User: A tyrosine on one of the target's helices lies against both long helices of a 65-residue minibinder. The target is phosphopantetheine adenylyltransferase from Mycoplasmatota.

Target sequence: MKKAIYVGSFDPIHNGHMKVLKKALGLFDEIIVIIANNDFKKNQGNLDERFEQVKRKVEEEKFKNVSIYILEEKYLATWAKENNITYLVRSARNNTDFKYELDLAKLNKEINPDLETILIIPDSEDLEYSSSKFRNFKIDKNK

Starting binder: DEEDEENMTYEELLEMLRRAARWMRENPDADEETKAEAREMMEKLHFLMEKTAAREKEEERRRGQ

The predicted pose of the binder on its target:
């Protein structure tokens, strides 16, 4: 069966993350949520808090086939290789995010050529900033 | 005044990361201390790359892109 990793700092986890996770569960049979440290040597102390927050959100949504793991001392692409997981789920909301995610995906593939990155596009509601420009055009036309 | 990695561009940081990642793949049998040093350097470079990307995103917002 197909497994994928969904990695982030989740500091804190929010509904945007949960929507991406739900979409990932539509594509894969099992998702391993990996909590990664987002600050070099700074945020080590709240990893347990983030873990409990992710756990609570998964339970509230009643998602099945989700496991949660804290990644501390190993690079993600190496961890994926050791655990025979070949899919990594990320998300990108705009072109700037996409450039970063492409660079990150290439970096991960340099370490682990078998690791494929899947980018999930968020729902239109989560892109509200972008769409408000089009609504403003309508308002201007009424003058 | 001493310069540090915080003055590096996103592209310079990315290139250093790519070199480190390649070294890691090509040297699976390196001793554990050397591998640990490489991982720590990669974590630092990755942190700085994210910080620099966030700064560039803010600059693009101010320029109206």
């Amino acid at each position: 069966m197909k497994k994928a990793i969904y990695v982030g700092s989740f500091d804190p986890i929010h509904n945007g993350h949960m929507k991406v996770l739900k979409k990932a569960l539509g594509l894969f049979d099992e998702i391993i949520v990996i909590i990664a440290n987002n600050d070099f040597k700074k945020n080590q102390g709240n990893l347990d808090e983030r873990f409990e927050q992710v756990k609570r959100k998964v339970e509230e949504e009643k998602f099945k086939n989700v496991s949660i793991y804290i990644l501390e001392e190993k690079y993600l692409a190496t961890w994926a290789k050791e655990n025979n997981i070949t899919y990594l789920v990320r998300s990108a909301r705009n072109n700037t995010d996409f450039k970063y995610e492409l660079d990150l995906a290439k970096l991960n593939k340099e370490i682990n050529p078998d690791l494929e990155t899947i980018l999930i596009i968020p729902d239109s509601e989560d892109l509200e900033y972008s769409s408000s420009k089009f609504r403003n055009f309508k308002i201007d036309k009424n003058k | 005044d001493e310069e540090d990695e915080e003055n590096m561009t996103y592209e310079e940081l990315l290139e250093m990361l790519r070199r480190a990642a390649r070294w890691m793949r090509e040297n699976p049998d390196a001793d554990e201390e050397t591998k640990a040093e490489a991982r720590e350097m990669m974590e630092k470079l990755h942190f700085l790359m994210e910080k620099t990307a966030a700064r560039e995103k803010e600059e693009e917002r101010r320029r109206g892109q």

What surrounds that tyrosine?

Reply: It is the target's Tyr100. Nearby, the target's helices present greasy Leu107 and Ile111 among charged Asp97, Lys99, Asp103 and Glu110, while its loops supply Phe40 and Tyr75. The binder meets them with its second and third helices. Every structure and outcome here comes from computational prediction, not measurement. Mutations are always in the binder, and each mutant is compared with the template, the best design so far.

User: Is binding increased, decreased or unchanged by E43I, F47P and A53H together?

Reply: Increased, by prediction, so this becomes the template. All three sit in helix 3. Ile43 keeps the glutamate's contact with target Phe40 and adds Lys74. Pro47 also stays against Phe40, trading target Asp39 for Asn38. His53 rests on target Tyr100, which alanine only grazed. The binder's unchanged His46 now packs against and hydrogen-bonds to target Tyr75. A closer fit may explain the gain, but no single mutation can be credited.

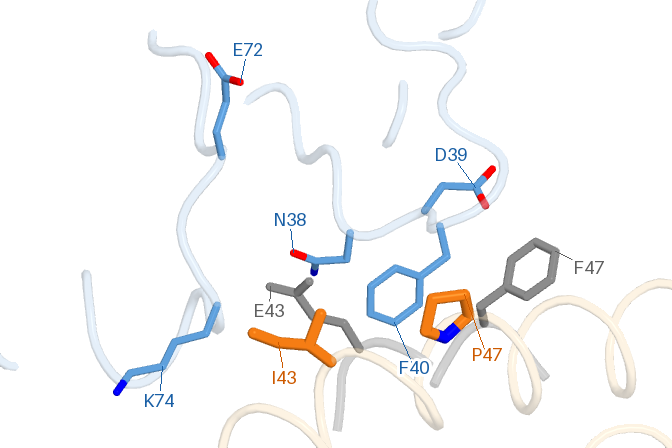
E43I and F47P near target Asn38, Phe40 and Lys74, with old side chains gray, new ones orange and target residues blue. Each close-up shows one of several predicted models, with close polar atoms joined by dashes; the text follows the consensus of the predictions, so the two can differ.

User: Is the Y10F, R39K, M49A mutant a gain or a loss?

Reply: Seemingly a heavy loss, with no reliable bound structure predicted. In the template, Tyr10 of helix 2 lies against target Tyr100 and hydrogen-bonds to Asp103, a bond phenylalanine cannot make. The binder's Arg39 has no stable contact and Met49 only brushes Tyr100, so the missing hydroxyl is a plausible but unproven cause.

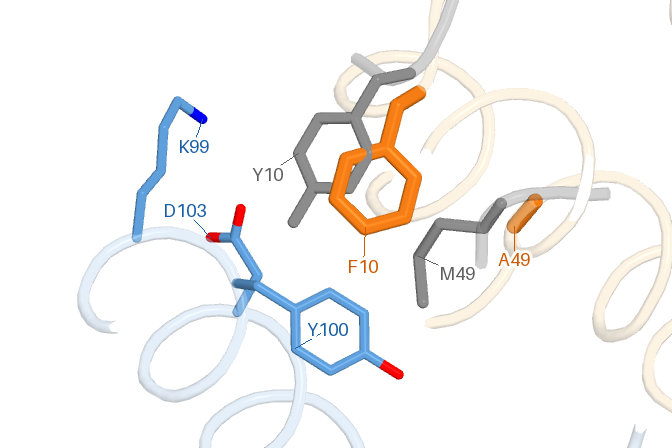
Y10F and M49A beside target Lys99, Tyr100 and Asp103.

User: Do R39D and M41L disrupt association with the target?

Reply: No, association is predicted to improve, and both join the template. Where arginine had no lasting partner, the binder's Asp39 nestles against target Lys74, Tyr75 and Thr78, hydrogen-bonding to Thr78 and the Tyr75 backbone. A short acid plausibly suits these donors and the nearby lysine. Position 41 stays off the target, though leucine could contribute through the helix itself.

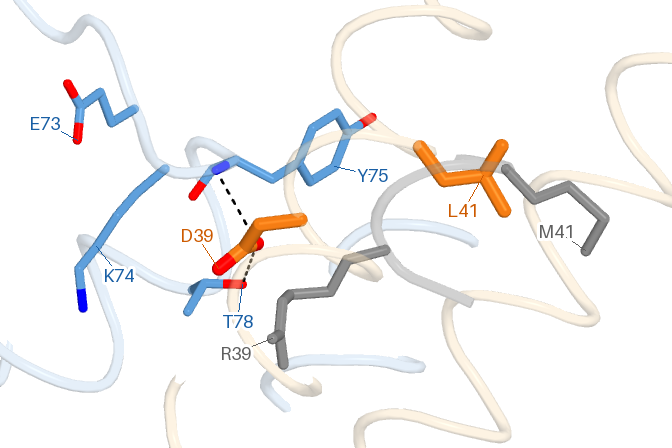
R39D and M41L with target Lys74, Tyr75 and Thr78.

User: Which direction does binding move with Y10T, R25L and E40N?

Reply: Downward, in the prediction. Thr10 still touches target Tyr100 but loses Asp103. Arg25, in helix 2, makes a salt bridge and a backbone hydrogen bond with target Glu110 and leans on Pro113, whereas leucine only skims Glu110. Asn40 gives up the glutamate's contact with target Phe40. Any of these losses could contribute.

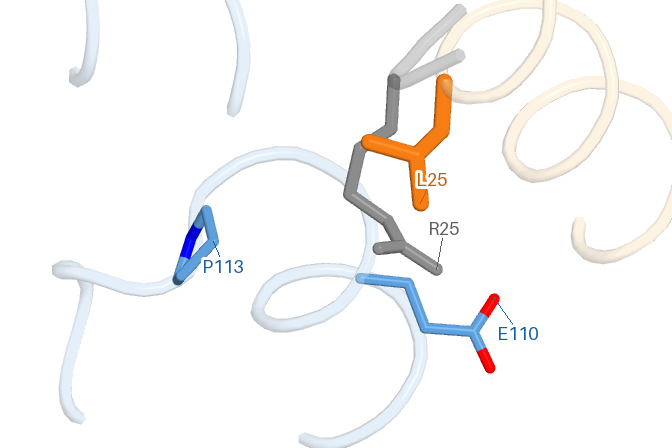
R25L next to target Glu110 and Pro113.

User: Would M42L be a step backward?

Reply: Yes, predicted binding worsens sharply, and no dependable complex emerges. Met42, in helix 3, lies against target Tyr75 and Leu107. Leucine is similarly greasy but shorter and branched, so this spot probably needs methionine's reach and flexibility.

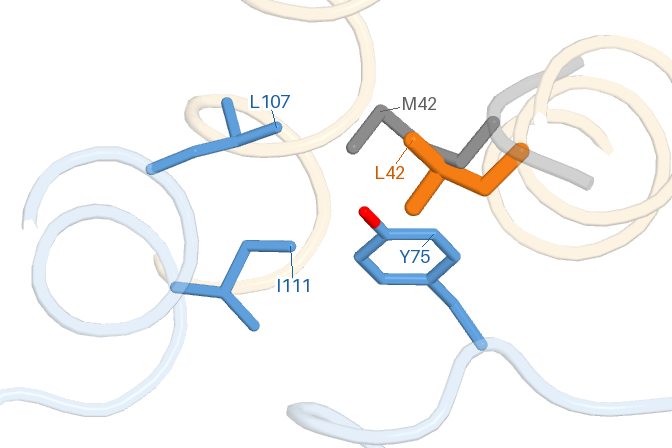
M42L laid onto the template's pose, with target Tyr75, Leu107 and Ile111.

User: Where does the Y10V, H53M mutant land relative to the template?

Reply: Far below it, as modelled. Met53 keeps the histidine's contact with target Tyr100, but Val10 reaches neither Tyr100 nor Asp103. That points toward the loss of Tyr10, whose ring and hydroxyl serve both partners, although H53M may share the blame.

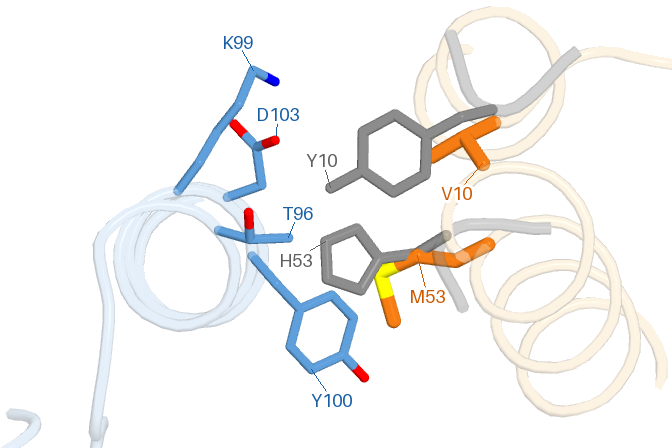
Y10V and H53M near target Thr96, Tyr100 and Asp103.

User: How would you classify the effect of E11M, R25E and K57G on binding?

Reply: Decreased, by prediction. Three salt bridges to the target disappear: Glu11 with Lys99, Arg25 with Glu110, and Lys57 with Asp97. The new Glu25 also brings an acid toward an acid, and glycine tends to loosen a helix. Their separate costs are unknown.

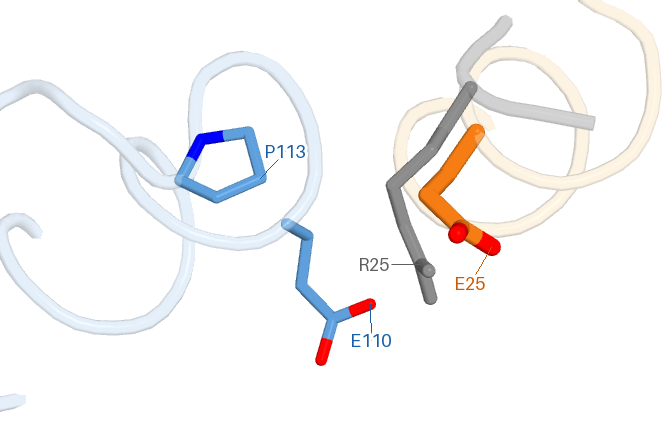
R25E with target Glu110 and Pro113.

User: Do L14R, A21S and R25E add up to a gain or a loss?

Reply: Seemingly a large loss, as the prediction finds no convincing bound arrangement. Along helix 2, Leu14 normally rests on target Asp103, and Ala21 tucks against Glu110 and Ile111. The previous mutant stays docked with R25E, so putting polar groups at these two packing positions may be what makes this one worse.

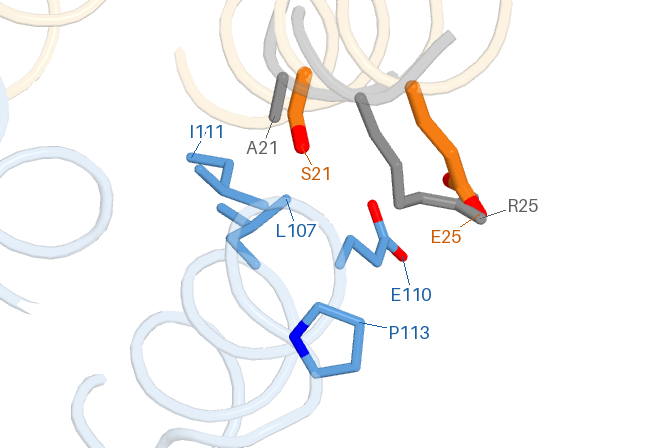
A21S and R25E near target Leu107, Glu110 and Ile111.

User: Do R25K and M42F disrupt association?

Reply: Yes, severely, according to the prediction. Lys25 keeps the salt bridge to target Glu110 but loses the backbone bond and Pro113, and the binder's Arg22 lets go of Glu110. Phe42 retains target Tyr75 and Leu107 and adds Ile111. The contacts hardly explain so large a drop, though a rigid ring may fit poorly where leucine also fares badly.

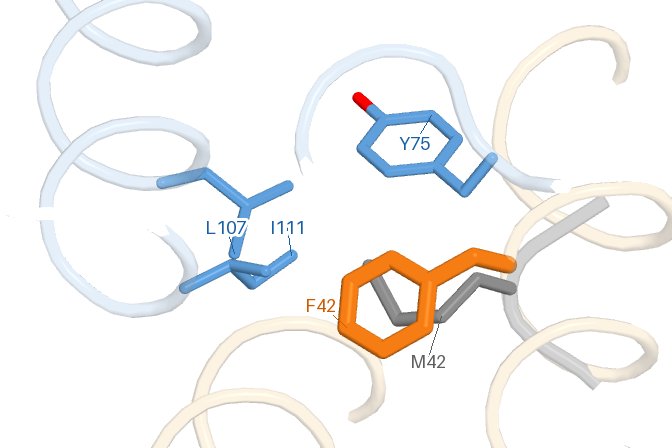
M42F among target Tyr75, Leu107 and Ile111.

User: Which way does binding go with E11D, L14A and K57R?

Reply: Downward, as computed. The shorter Asp11 loses the salt bridge to target Lys99, and Ala14 falls short of Asp103. Arg57 preserves the lysine's contacts with target Thr96 and Asp97, so the two shortened side chains in helix 2 are the likelier causes.

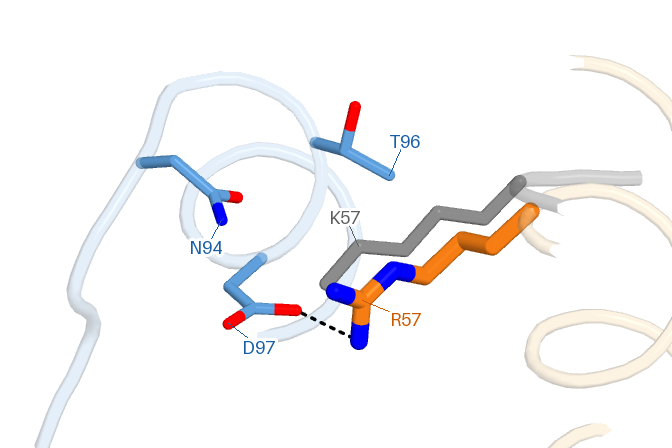
K57R beside target Thr96 and Asp97.

User: Is R25H a step backward?

Reply: No, the prediction is more like standing still, and the template keeps arginine. Histidine only grazes target Glu110, giving up the salt bridge, the backbone bond and Pro113. Those contacts therefore seem dispensable, which suggests that the earlier mutants at position 25 suffer largely from their other mutations.

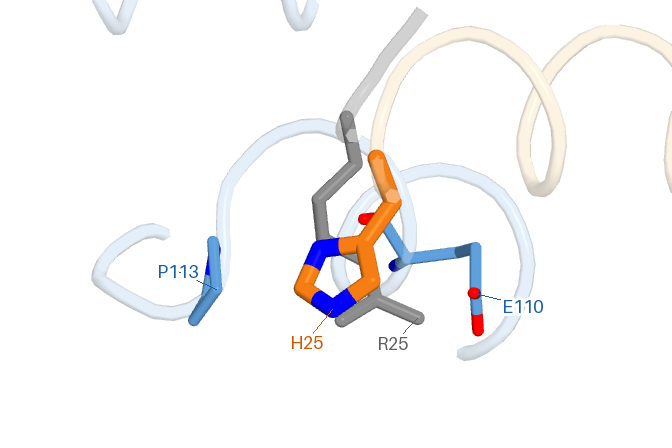
R25H with target Glu110 and Pro113.

User: Where does A54M land against the template?

Reply: Above it in predicted binding, so Met54 is carried forward. Neither alanine nor methionine at this helix 3 position holds a stable contact with the target here, so the contacts leave the gain unexplained.

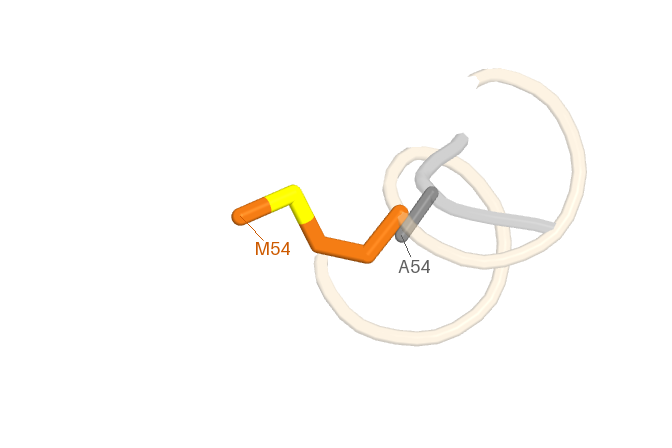
A54M, with no target residue close enough to be drawn.

User: Is binding increased, decreased or unchanged with T34S, D39S and P47Y?

Reply: Essentially unchanged in the prediction, and the template stays. Position 34 is off the target either way. Ser39 loses the aspartate's hydrogen bonds to target Tyr75 and Thr78. Tyr47 keeps target Asn38 and adds the target's Asp39, while the binder's Glu60 gains a hydrogen bond to target Thr96. Gains and losses may cancel, or these contacts may matter little.

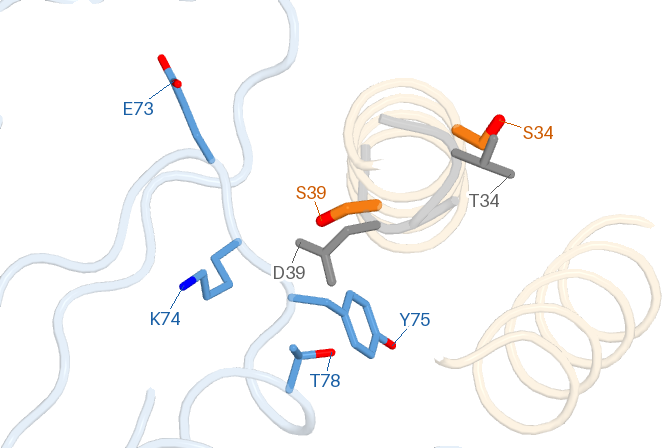
D39S and T34S, with target Lys74, Tyr75 and Thr78.

User: Is H46E a gain or a loss?

Reply: Seemingly a major loss, with no trustworthy complex predicted. His46, in the middle of helix 3, hydrogen-bonds to target Tyr75 and Tyr100 and packs against Tyr75 and Leu104. Glutamate removes the ring and brings a negative charge into a partly greasy spot, one turn from the binder's Glu50. That charge may be poorly accommodated in this template.

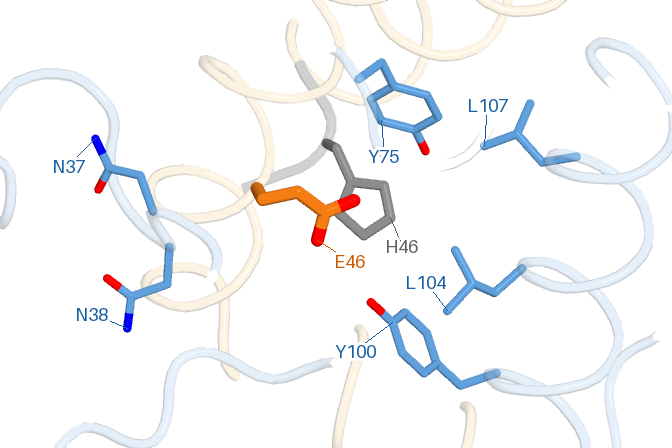
H46E laid onto the template's pose, with target Tyr75, Tyr100 and Leu104.

User: Does H46E combined with P47A disrupt association?

Reply: Yes, the predicted disruption is again severe, and the docking is uncertain. Alanine replaces the proline that touches target Asn38. It should make a more regular helix, but that evidently does not compensate for the change at 46.

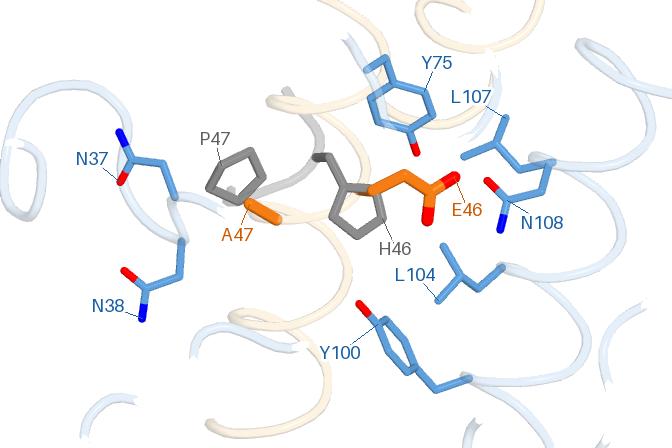
H46E and P47A laid onto the template's pose, with target Asn38, Tyr75 and Tyr100.

User: Which direction does binding move with H46N?

Reply: Steeply downward in the prediction, again without a credible bound structure. Asparagine is neutral and can hydrogen-bond, so unwanted charge cannot be the whole story at 46. It may be too short to span the target's two tyrosines and cover Leu104.

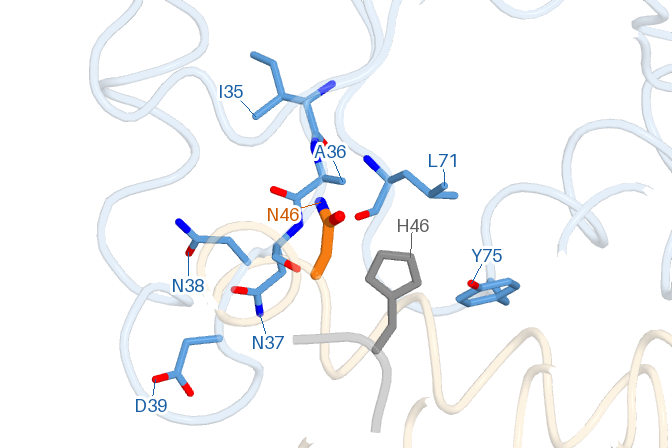
H46N laid onto the template's pose, near target Asn37, Asn38 and Tyr75.

User: Would D39S, M42K and K57D set the binder back?

Reply: Yes, predicted binding worsens greatly, and the binder shifts on the target. Ser39 makes no lasting contact. Lys42 keeps target Tyr75 but loses Leu107. Asp57 pairs with target Arg93 and hydrogen-bonds to Asn94, yet sits near the like-charged Asp97, formerly the lysine's partner. Since D39S is tolerated in an earlier mutant, suspicion falls on the other two, particularly a charge in methionine's greasy seat.

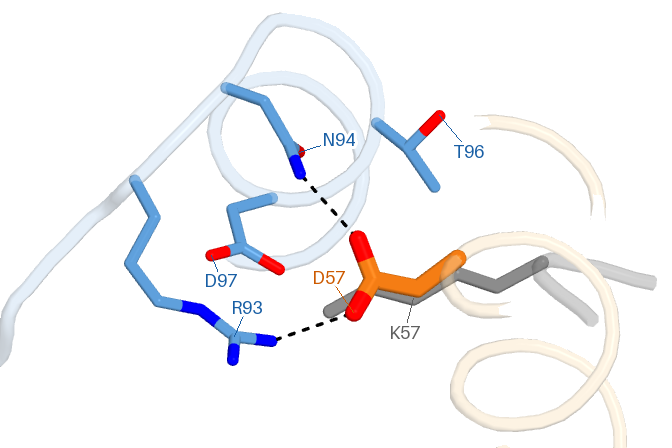
K57D with target Arg93, Asn94 and Asp97.

User: Where does the H46E, E50R, K57A mutant land relative to the template?

Reply: Far above it, by prediction, and it becomes the template. Glu46 now lies against target Tyr75 and Leu104 and hydrogen-bonds to Tyr100. Arg50 packs on Tyr100 as the glutamate did, despite the target's positive Arg90 nearby. Ala57 gives up the salt bridge to target Asp97, while the binder's His53 gains a hydrogen bond to the Thr96 backbone and Met49 settles onto Tyr100.

Because H46E alone is so damaging, its effect must depend on one or both companions. Plausibly, Arg50 turns repulsion between neighboring helical turns into attraction, steadying Glu46, but no mutant isolates that pair.

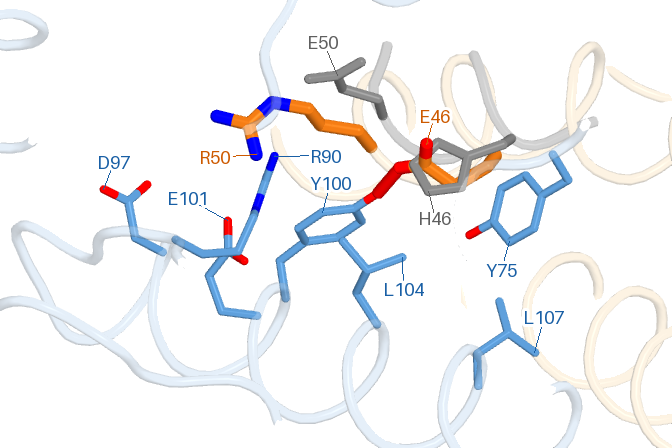
H46E and E50R among target Tyr75, Arg90, Tyr100 and Leu104.

User: How would you classify the effect of R25Q, E46T and P47G?

Reply: Predicted binding is decreased. Thr46 keeps target Tyr75 but loses Leu104 and the bond to Tyr100, and the binder's Tyr10 also slips off Tyr100. Gln25 only brushes target Glu110, and Gly47 scarcely reaches Asn38. Given the tolerance for histidine at 25, the short threonine and flexible glycine are the likelier causes.

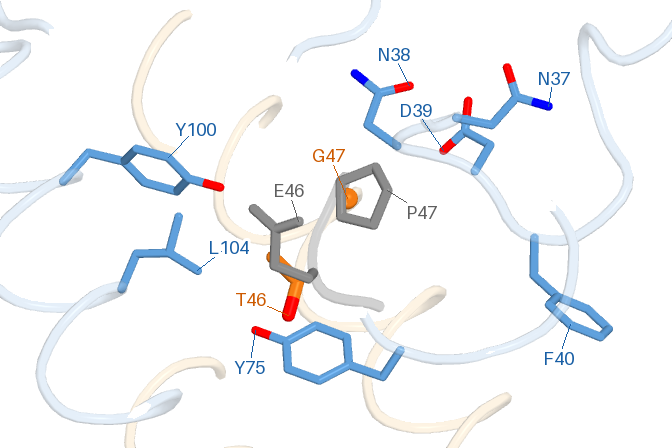
E46T and P47G near target Asn38, Tyr75, Tyr100 and Leu104.

User: Which design comes out best overall?

Reply: The one carrying R39D, M41L, E43I, H46E, F47P, E50R, A53H, A54M and K57A. Its modelled interface is confident, and it is predicted to bind far better than the starting design.

Final binder: DEEDEENMTYEELLEMLRRAARWMRENPDADEETKAEADELMIKLEPLMRKTHMREAEEERRRGQ

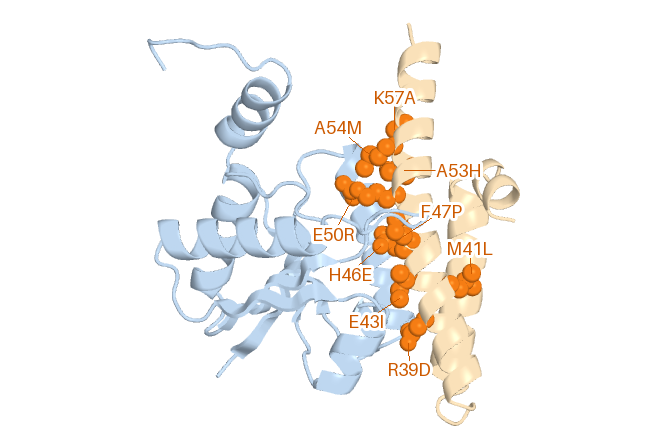
The whole final complex, with the target pale blue, the binder pale orange and side chains that differ from the start as orange spheres.

User: What does this target want from a binder?

Reply: The predictions favor close packing around the target's Tyr100, Tyr75 and the greasy patch of Leu104, Leu107 and Ile111. The clearest evidence is for a flexible, unbranched methionine at binder position 42, and for a side chain at 46 long enough to touch Leu104 and hydrogen-bond to Tyr100. Histidine serves there, and glutamate does so in the company of Arg50 and Ala57. Met49, Arg50 and His53 complete the packing on Tyr100.

Evidence from combined mutations also favors Tyr10, with its ring on target Tyr100 and hydroxyl on Asp103, along with Glu11 opposite Lys99, leucine at 14 and alanine at 21. Asp39 and Ile43 fit the target's Tyr75 loop, though serine at 39 can be tolerated. Met54 helps in the predictions and touches target Thr96 in the final model. The salt bridges from positions 25 and 57 appear optional.

The predictions argue against branched, aromatic or charged replacements at 42, short side chains at 46, and glutamate at 46 while Glu50 and Lys57 remain. Less firmly, they argue against replacing Tyr10 or making positions 14 and 21 polar.